The target was a bacterial Rrf2 family transcriptional regulator.

Target sequence: MRLSLTKRGEYGIRLLLHLADQPPGHRMTASELADVCDIPAGNVPTIVNILSRAGILQCSPGRSGGCALARDAADISALEVVEALEGSLEISHCLLDSRRCHDRDPECAVHHAWSEGRAAALSALARTSLADAIKREQEIAAELSKR

Starting minibinder sequence: GYYDFSGLTEEERDIIYEKAMEMFDDPDNIDFESEEDAYDFMRLLELNVYFMKYGGWPEEGQEEYNEIYDKLKEKYGDAFENLLFNNDIWDAFQ

Computed backbone of the complex, before any changes:
């Protein structure tokens, strides 16, 4: 498991948080999303495709088209967002030699500590919705405006 | 002539082809095992350009994108996704 997001993950989360902060069902074009989210425009189709395949985003063509959340923000977990953008987090690689933990016999010396940390991260992400995340972002913005 | 494979003009498709050939010539990029895989990748680039131009996929374009995406991801893994994500093709249409 990586301990930081890739740019694809970072941009995808920005895009989803922006849409989650809009009225339910609000639709935005790829160009609008690129502009408001500060995402390079050429990266948006790949991100949108990944999120659409995961059932997180829905896009339609035409003059009234664009992209919107496919489900209520409260029903979209951070875990499924991160797994869509970064790949499965359940497969663990050995910290000592880059093999998968299941392929190593015996398990590496830090296996249990690593597995416990990964399980905790997965559990926390699974319990956090996009609605929870946007609520937290709004609290941060309110706190910063007091400074 | 034939003017609507995907809603892109022949000139636009030629630009995509030229950019794709530059990507394929770069030794740091994927060495596709077949011409079919390279054409499949180029088709994803065309669909990405269409998306940016029209704000969405063409009719049945998302299904086509997903089918090609699954094939190339299974075969090439992260290298495929990185190449599809980290390219400058849209800059040629700005």
């Amino acid at each position: 498991m990586r301990l930081s997001l890739t740019k694809r993950g970072e941009y995808g989360i920005r895009l989803l948080l922006h849409l989650a902060d809009q009225p339910p069902g609000h639709r935005m074009t790829a160009s609008e999303l690129a502009d408001v989210c500060d995402i390079p425009a050429g990266n948006v189709p790949t991100i949108v495709n990944i999120l659409s395949r995961a059932g997180i985003l829905q896009c339609s063509p035409g003059r009234s088209g664009g992209c919107a959340l496919a489900r209520d923000a409260a029903d979209i977990s951070a875990l499924e967002v991160v797994e869509a953008l970064e790949g499965s987090l359940e497969i663990s690689h050995c910290l000592l030699d880059s093999r998968r933990c299941h392929d190593r016999d015996p398990e590496c010396a830090v296996h249990h500590a690593w597995s416990e940390g990964r399980a905790a991260a997965l559990s926390a992400l699974a319990r956090t919705s996009l609605a929870d995340a946007i609520k937290r972002e709004q609290e941060i913005a309110a706190e910063l405006s007091k400074r | 002539g034939y003017y609507d494979f995907s809603g892109l003009t022949e000139e636009e498709r030629d630009i995509i082809y030229e950019k794709a050939m530059e990507m394929f010539d770069d030794p740091d990029n994927i060495d596709f095992e077949s011409e079919e895989d390279a054409y499949d990748f180029m088709r994803l680039l065309e669909l990405n350009v269409y998306f940016m131009k029209y704000g969405g996929w063409p009719e049945e374009g998302q299904e086509e994108y997903n089918e090609i995406y699954d094939k190339l991801k299974e075969k090439y893994g992260d290298a495929f996704e990185n190449l599809l994500f980290n390219n400058d093709i849209w800059d040629a249409f700005q």

All structures, and all judgments of whether a swap strengthened, weakened or maintained binding, were computed rather than measured.

## Design 1: F51Y

Benchmarked against the starting binder, the F51Y variant ranked lower for predicted binding. In binder helix 2, F51 had rested against target A30, P45 and V48. Tyrosine added a hydroxyl beside this nonpolar patch, but the variant gave no reliable pose to show whether that was the cause. The starting binder remained the working design.

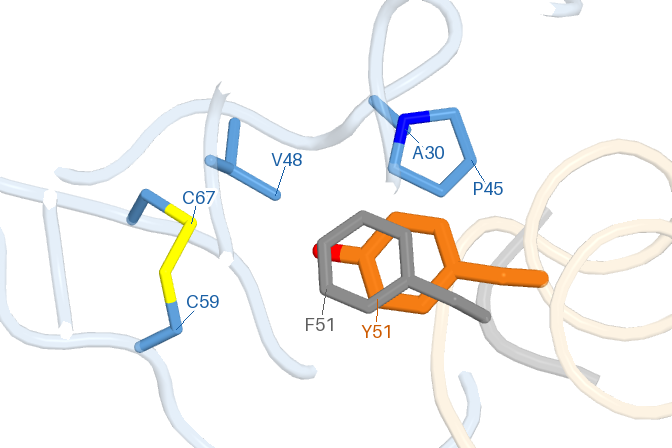
F51Y is shown with the old side chain in gray, the new one in orange, and target A30, P45, V48, C59 and C67 in blue. Here and below, any dashes link polar atoms that lie close in one sampled model; the description keeps to bonds found in a majority of the models.

## Design 2: E81Q

The E81Q variant was predicted to bind less strongly than the working design. E81, in binder helix 4, had only grazed target R8. The variant could not be placed with confidence, but removing a negative charge may have weakened an attraction to that arginine. E81 stayed.

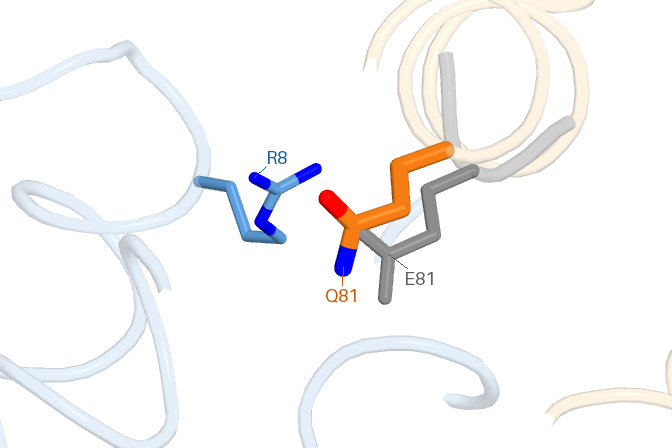
E81Q is shown with target R8.

## Design 3: N87E

The predicted outcome of N87E was a gain in binding. N87, in binder helix 5, had made no lasting contact, whereas glutamate hydrogen-bonded to target Y11 and lay against P40, probably thanks to its longer reach.

Elsewhere, hydrogen bonds appeared from binder N48, Q62 and Y65 to the target's G42 backbone, N49 and T46, respectively. Binder F85 lost touch with target K7, and binder W90 with target A41. The benefit may therefore have been spread across the interface. N87E entered the working design.

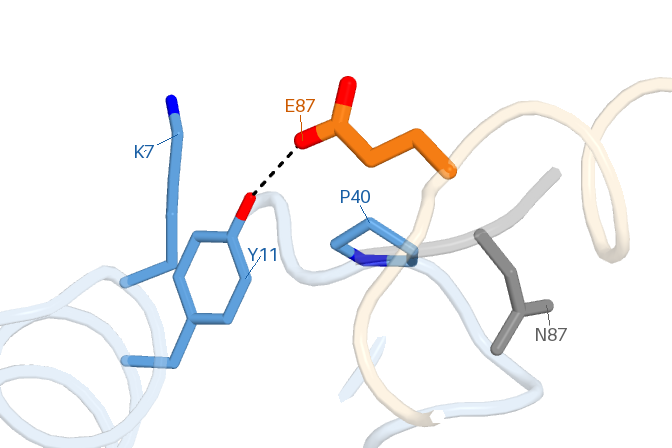
N87E is shown with target K7, Y11 and P40, with the old binder laid onto the new pose.

## Design 4: M52F

For the M52F variant, the interface was predicted to bind far worse. M52, in binder helix 2, had fitted against target A30, A41 and P45. No dependable pose emerged, and a rigid ring may have been unable to follow a surface that flexible methionine could. The swap was dropped.

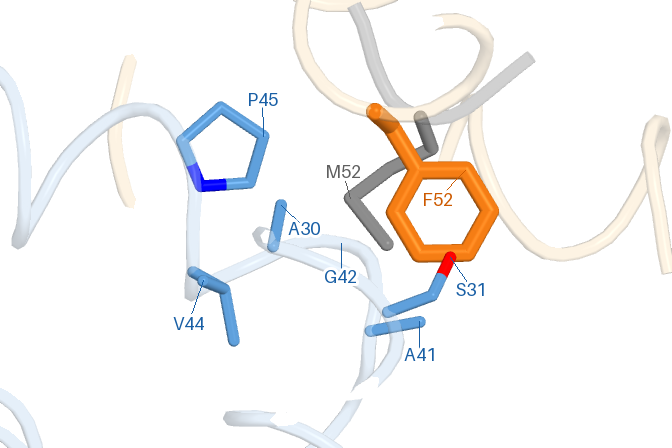
M52F is shown with target A30, S31, A41 and P45.

## Design 5: Q94L

In the Q94L variant, predicted recognition of the target was about equal to that of the working design. At the binder's final residue, leucine turned a glancing contact with target A41 into nonpolar packing. An extra contact at a potentially mobile chain end seemed to be worth little, and Q94 was retained.

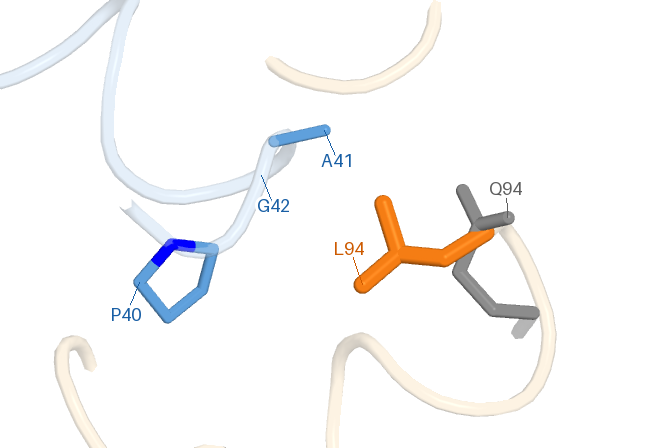
Q94L is shown with target P40, A41 and G42.

## Design 6: G55L

Against the working design, G55L ranked far lower for predicted binding. Binder G55 had sat in a loop, just brushing target P61, and the variant had no trustworthy pose. Glycine allows close approaches and unusual backbone angles, either of which leucine may have prevented. Glycine stayed.

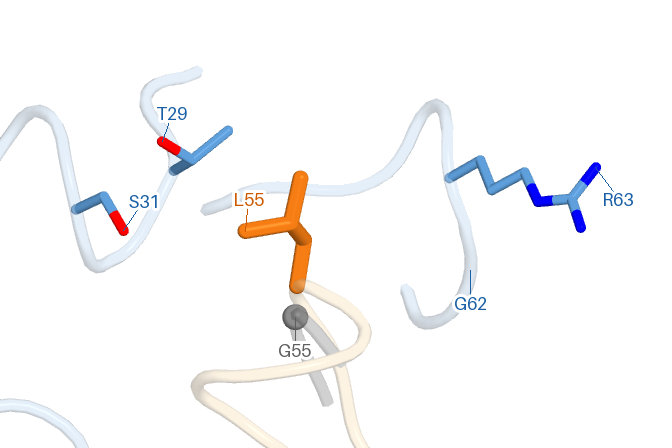
G55L is shown with target T29, S31, G62 and R63.

## Design 7: M52R

The M52R variant was expected to bind far less strongly than the working design. It put a charge where methionine had met the target's nonpolar A30, A41 and P45, and its placement was uncertain. Together with M52F, this suggested that both shape and nonpolar character mattered here. M52 was kept.

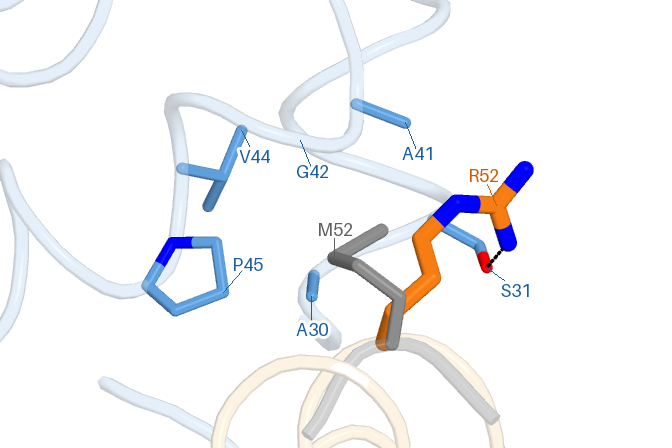
M52R is shown with target A30, S31, A41 and P45.

## Design 8: F51Y

The computed outcome of F51Y, now made alongside N87E, was a gain in binding. Tyrosine kept the ring's contacts with target A30 and P45, though not V48, which did not explain the gain. Only N87E distinguished this variant from design 1, so the swap's value apparently depended on the rest of the interface. F51Y was carried forward.

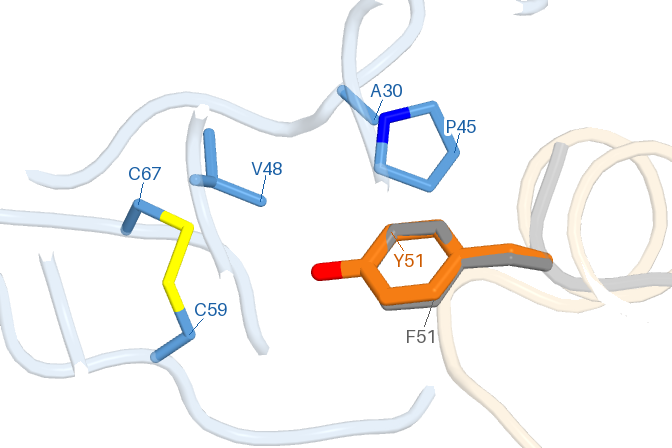
F51Y is shown with target A30, P45, V48, C59 and C67.

## Design 9: F85Y

With F85Y, the modelled interface bound far worse. F85, in binder helix 4, had nestled among target R8, Y11, N43, T46 and I47. The variant found no convincing pose, perhaps because a hydroxyl was costly to accommodate in such close surroundings. The swap was discarded.

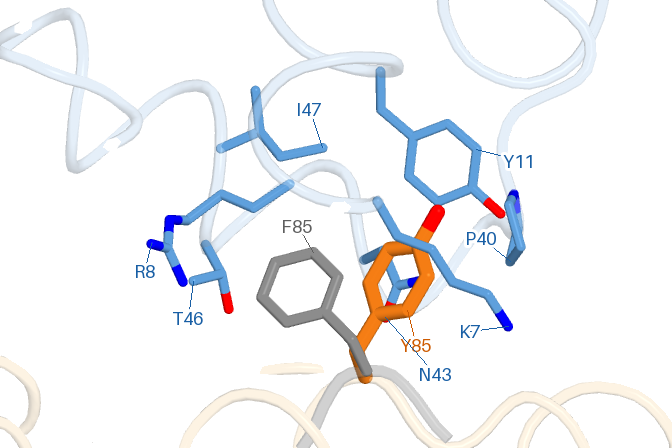
F85Y is shown with target R8, Y11, N43, T46 and I47, with the variant laid onto the earlier design's pose.

## Design 10: M52Q and Y65I

With M52Q and Y65I together, predicted recognition was far poorer than in the working design. Binder M52 had touched target A30, S31, A41 and P45, while Y65, in binder helix 3, had hydrogen-bonded to target T46. Glutamine added polarity and isoleucine lacked the hydroxyl, so either could have hurt. No reliable pose was obtained, and neither swap was kept.

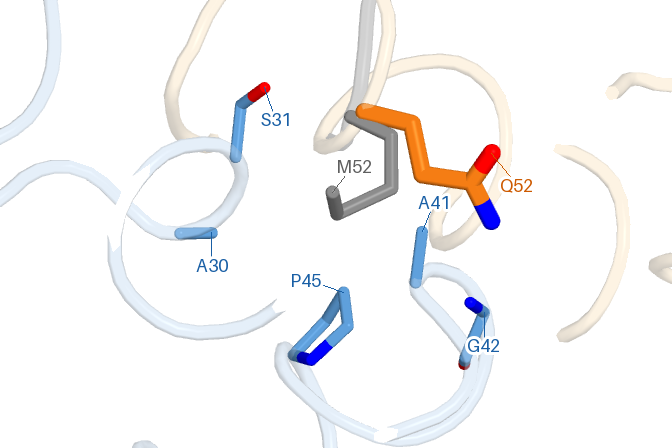
M52Q is shown with target A30, S31, A41, G42 and P45.

## Design 11: Y69H

Compared with the working design, Y69H ranked lower for predicted binding. Y69, in binder helix 3, had leaned on target T46, but histidine made no consistent contact. Its smaller, more polar ring probably covered that surface less well, and Y69 stayed.

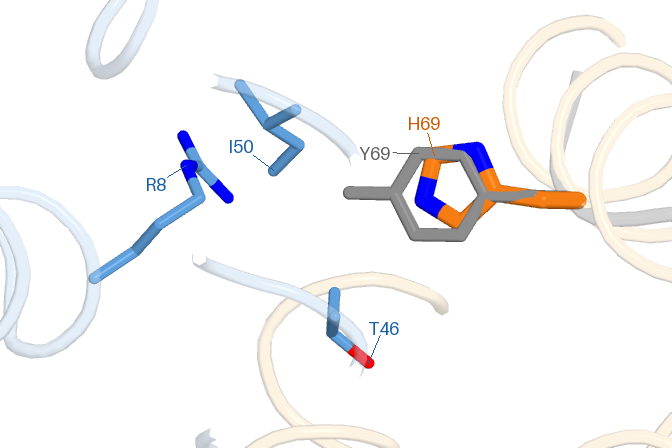
Y69H is shown with target R8, T46 and I50.

## Design 12: Y54W and I89L

The variant carrying Y54W and I89L was predicted to bind more strongly than the working design. Position 54, in binder helix 2, only skimmed target G62 with either ring. Position 89, in binder helix 5, had no persistent target contact before or after. The contacts did not explain the gain, and neither swap could be credited alone. Both joined the working design.

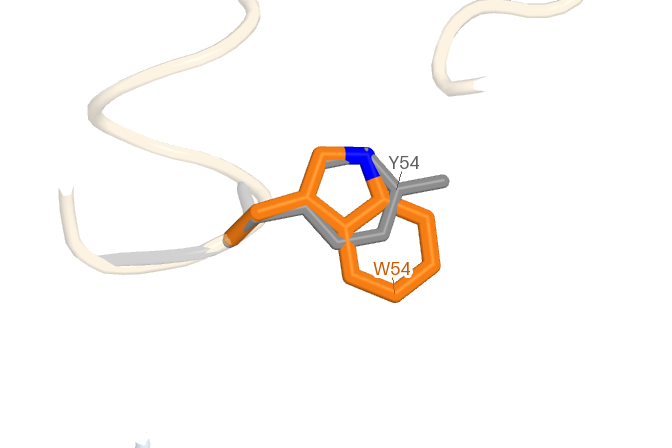
Y54W is shown with no target residue near enough to be drawn.

## Design 13: N66D and E81V

The predicted outcome of N66D with E81V was a large loss of binding. In binder helix 3, D66 gained a salt bridge to target R53 but gave up asparagine's hydrogen bond to target N49. Binder V81 still touched target R8 but lacked the salt bridge that E81 had by then formed.

The pose also shifted. Binder Y69 met target R53, while binder N48, M52 and W57 lost their respective contacts with the target's G42 backbone, A30 and N49. The swaps' effects could not be separated, but the new salt bridge evidently did not offset the losses. Both were dropped.

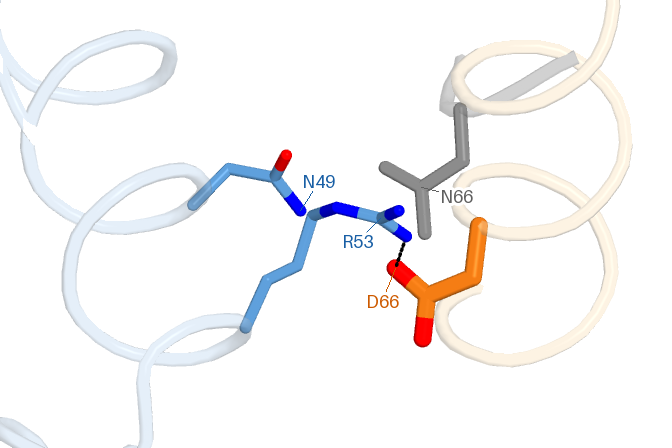
N66D is shown with target N49 and R53.

## Design 14: F85Y

For F85Y, retried on the updated working design, the interface was predicted to bind worse. Tyrosine kept contact with target R8, N43 and I47 but lost Y11 and T46. Target N43 traded a hydrogen bond with binder W90 for one with the backbone of binder L84, and binder K73 came close to the like-charged target R8. The hydroxyl seemed to disturb the ring's seating, and F85 remained.

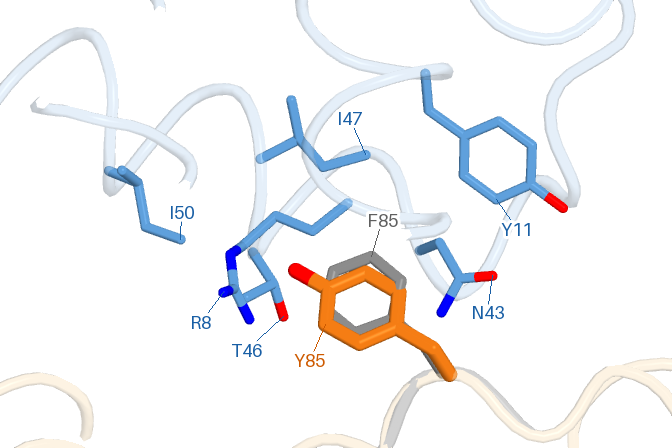
F85Y is shown with target R8, Y11, N43, T46 and I47.

## Design 15: M52R and F85Y

In the variant combining M52R and F85Y, computed recognition was far poorer than in the working design. The swaps altered the binder's packing residues at target P45 and around target I47, and no credible pose resulted. Each had been unfavorable alone, so both plausibly contributed. Neither was retained.

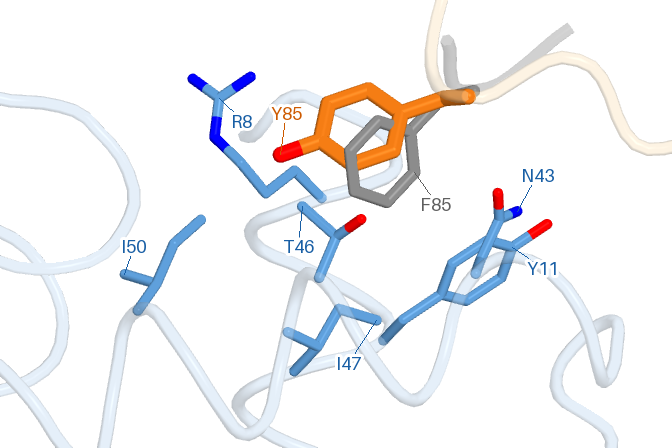
F85Y is shown with target R8, Y11, N43 and I47, with the variant laid onto the earlier design's pose.

## Design 16: N48Q

Benchmarked against the working design, N48Q ranked far lower for predicted binding. N48, in binder helix 2, had lain against target P45 and hydrogen-bonded to the target's G42 backbone and T46. The variant's pose was unresolved, but glutamine's extra carbon may have pushed the same amide out of bonding position. N48 stayed.

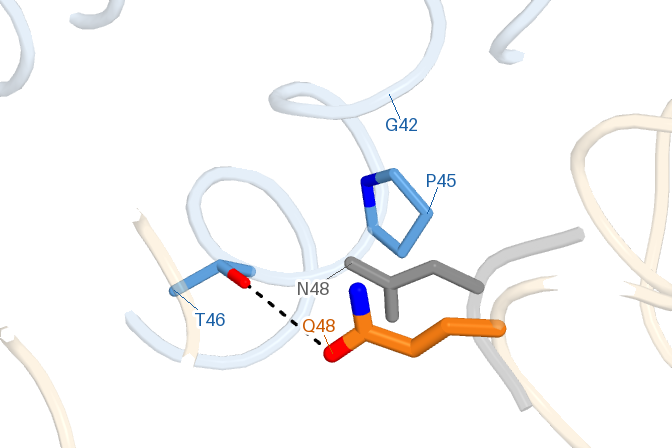
N48Q is shown with target G42, P45 and T46.

## Design 17: N66V

The N66V variant was predicted to bind far less strongly than the working design. Valine preserved packing against target R53 but could not hydrogen-bond to target N49. Binder W57 also lost contact with N49, and binder K73 approached the like-charged target R8. As in design 13, the result suggested that engaging N49 mattered. The swap was rejected.

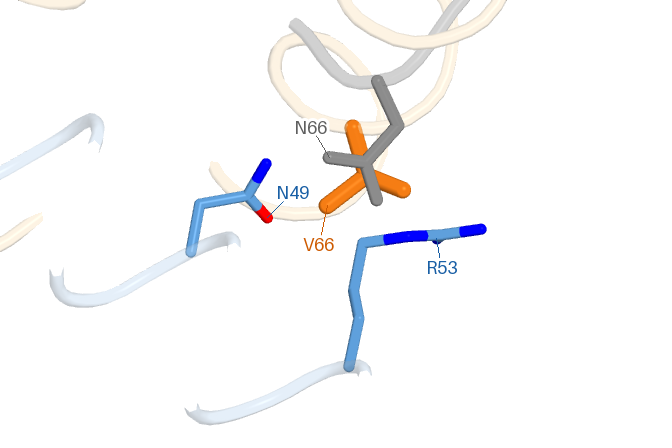
N66V is shown with target N49 and R53.

## The final design

The best binder was design 12, which carried F51Y, Y54W, N87E and I89L and ranked far above the start for predicted binding, with a confidently modelled interface.

Final sequence: GYYDFSGLTEEERDIIYEKAMEMFDDPDNIDFESEEDAYDFMRLLELNVYYMKWGGWPEEGQEEYNEIYDKLKEKYGDAFENLLFNEDLWDAFQ

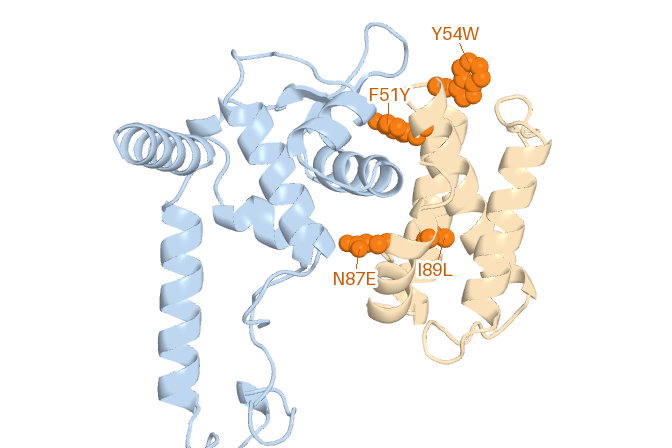
The final complex is shown with the target in pale blue, the binder in pale orange, and the side chains that differ from the start as orange spheres.

The predictions favored nonpolar packing on both sides of the target's helix running from A41 to R53. Binder Y51 and flexible M52 covered target A30 and P45, while F85 supplied a ring without a hydroxyl among target R8, Y11, N43, T46 and I47. Binder W57 lay against target P45 and N49, and binder Y69 and L84 against target T46.

They also favored polar groups of suitable length: short amides at binder N48 for target G42 and T46, and at binder N66 for target N49, plus glutamate at binder position 87 for target Y11. The binder's acidic D70 and E81 paired with target R53 and R8. Further hydrogen bonds joined binder Q62, Y65 and W90 to target N49, T46 and N43, respectively, and the backbone of binder G55 to that of target G62.

On the binder, the predictions argued against a ring or positive charge at 52, bulk at 55, a longer amide at 48, a hydroxyl at 85, a smaller ring at 69, and removing the amide at 66 or the charge at 81. Tyrosine at 51 was favored only once E87 was present, so a rejected swap could merit another try after the interface had changed.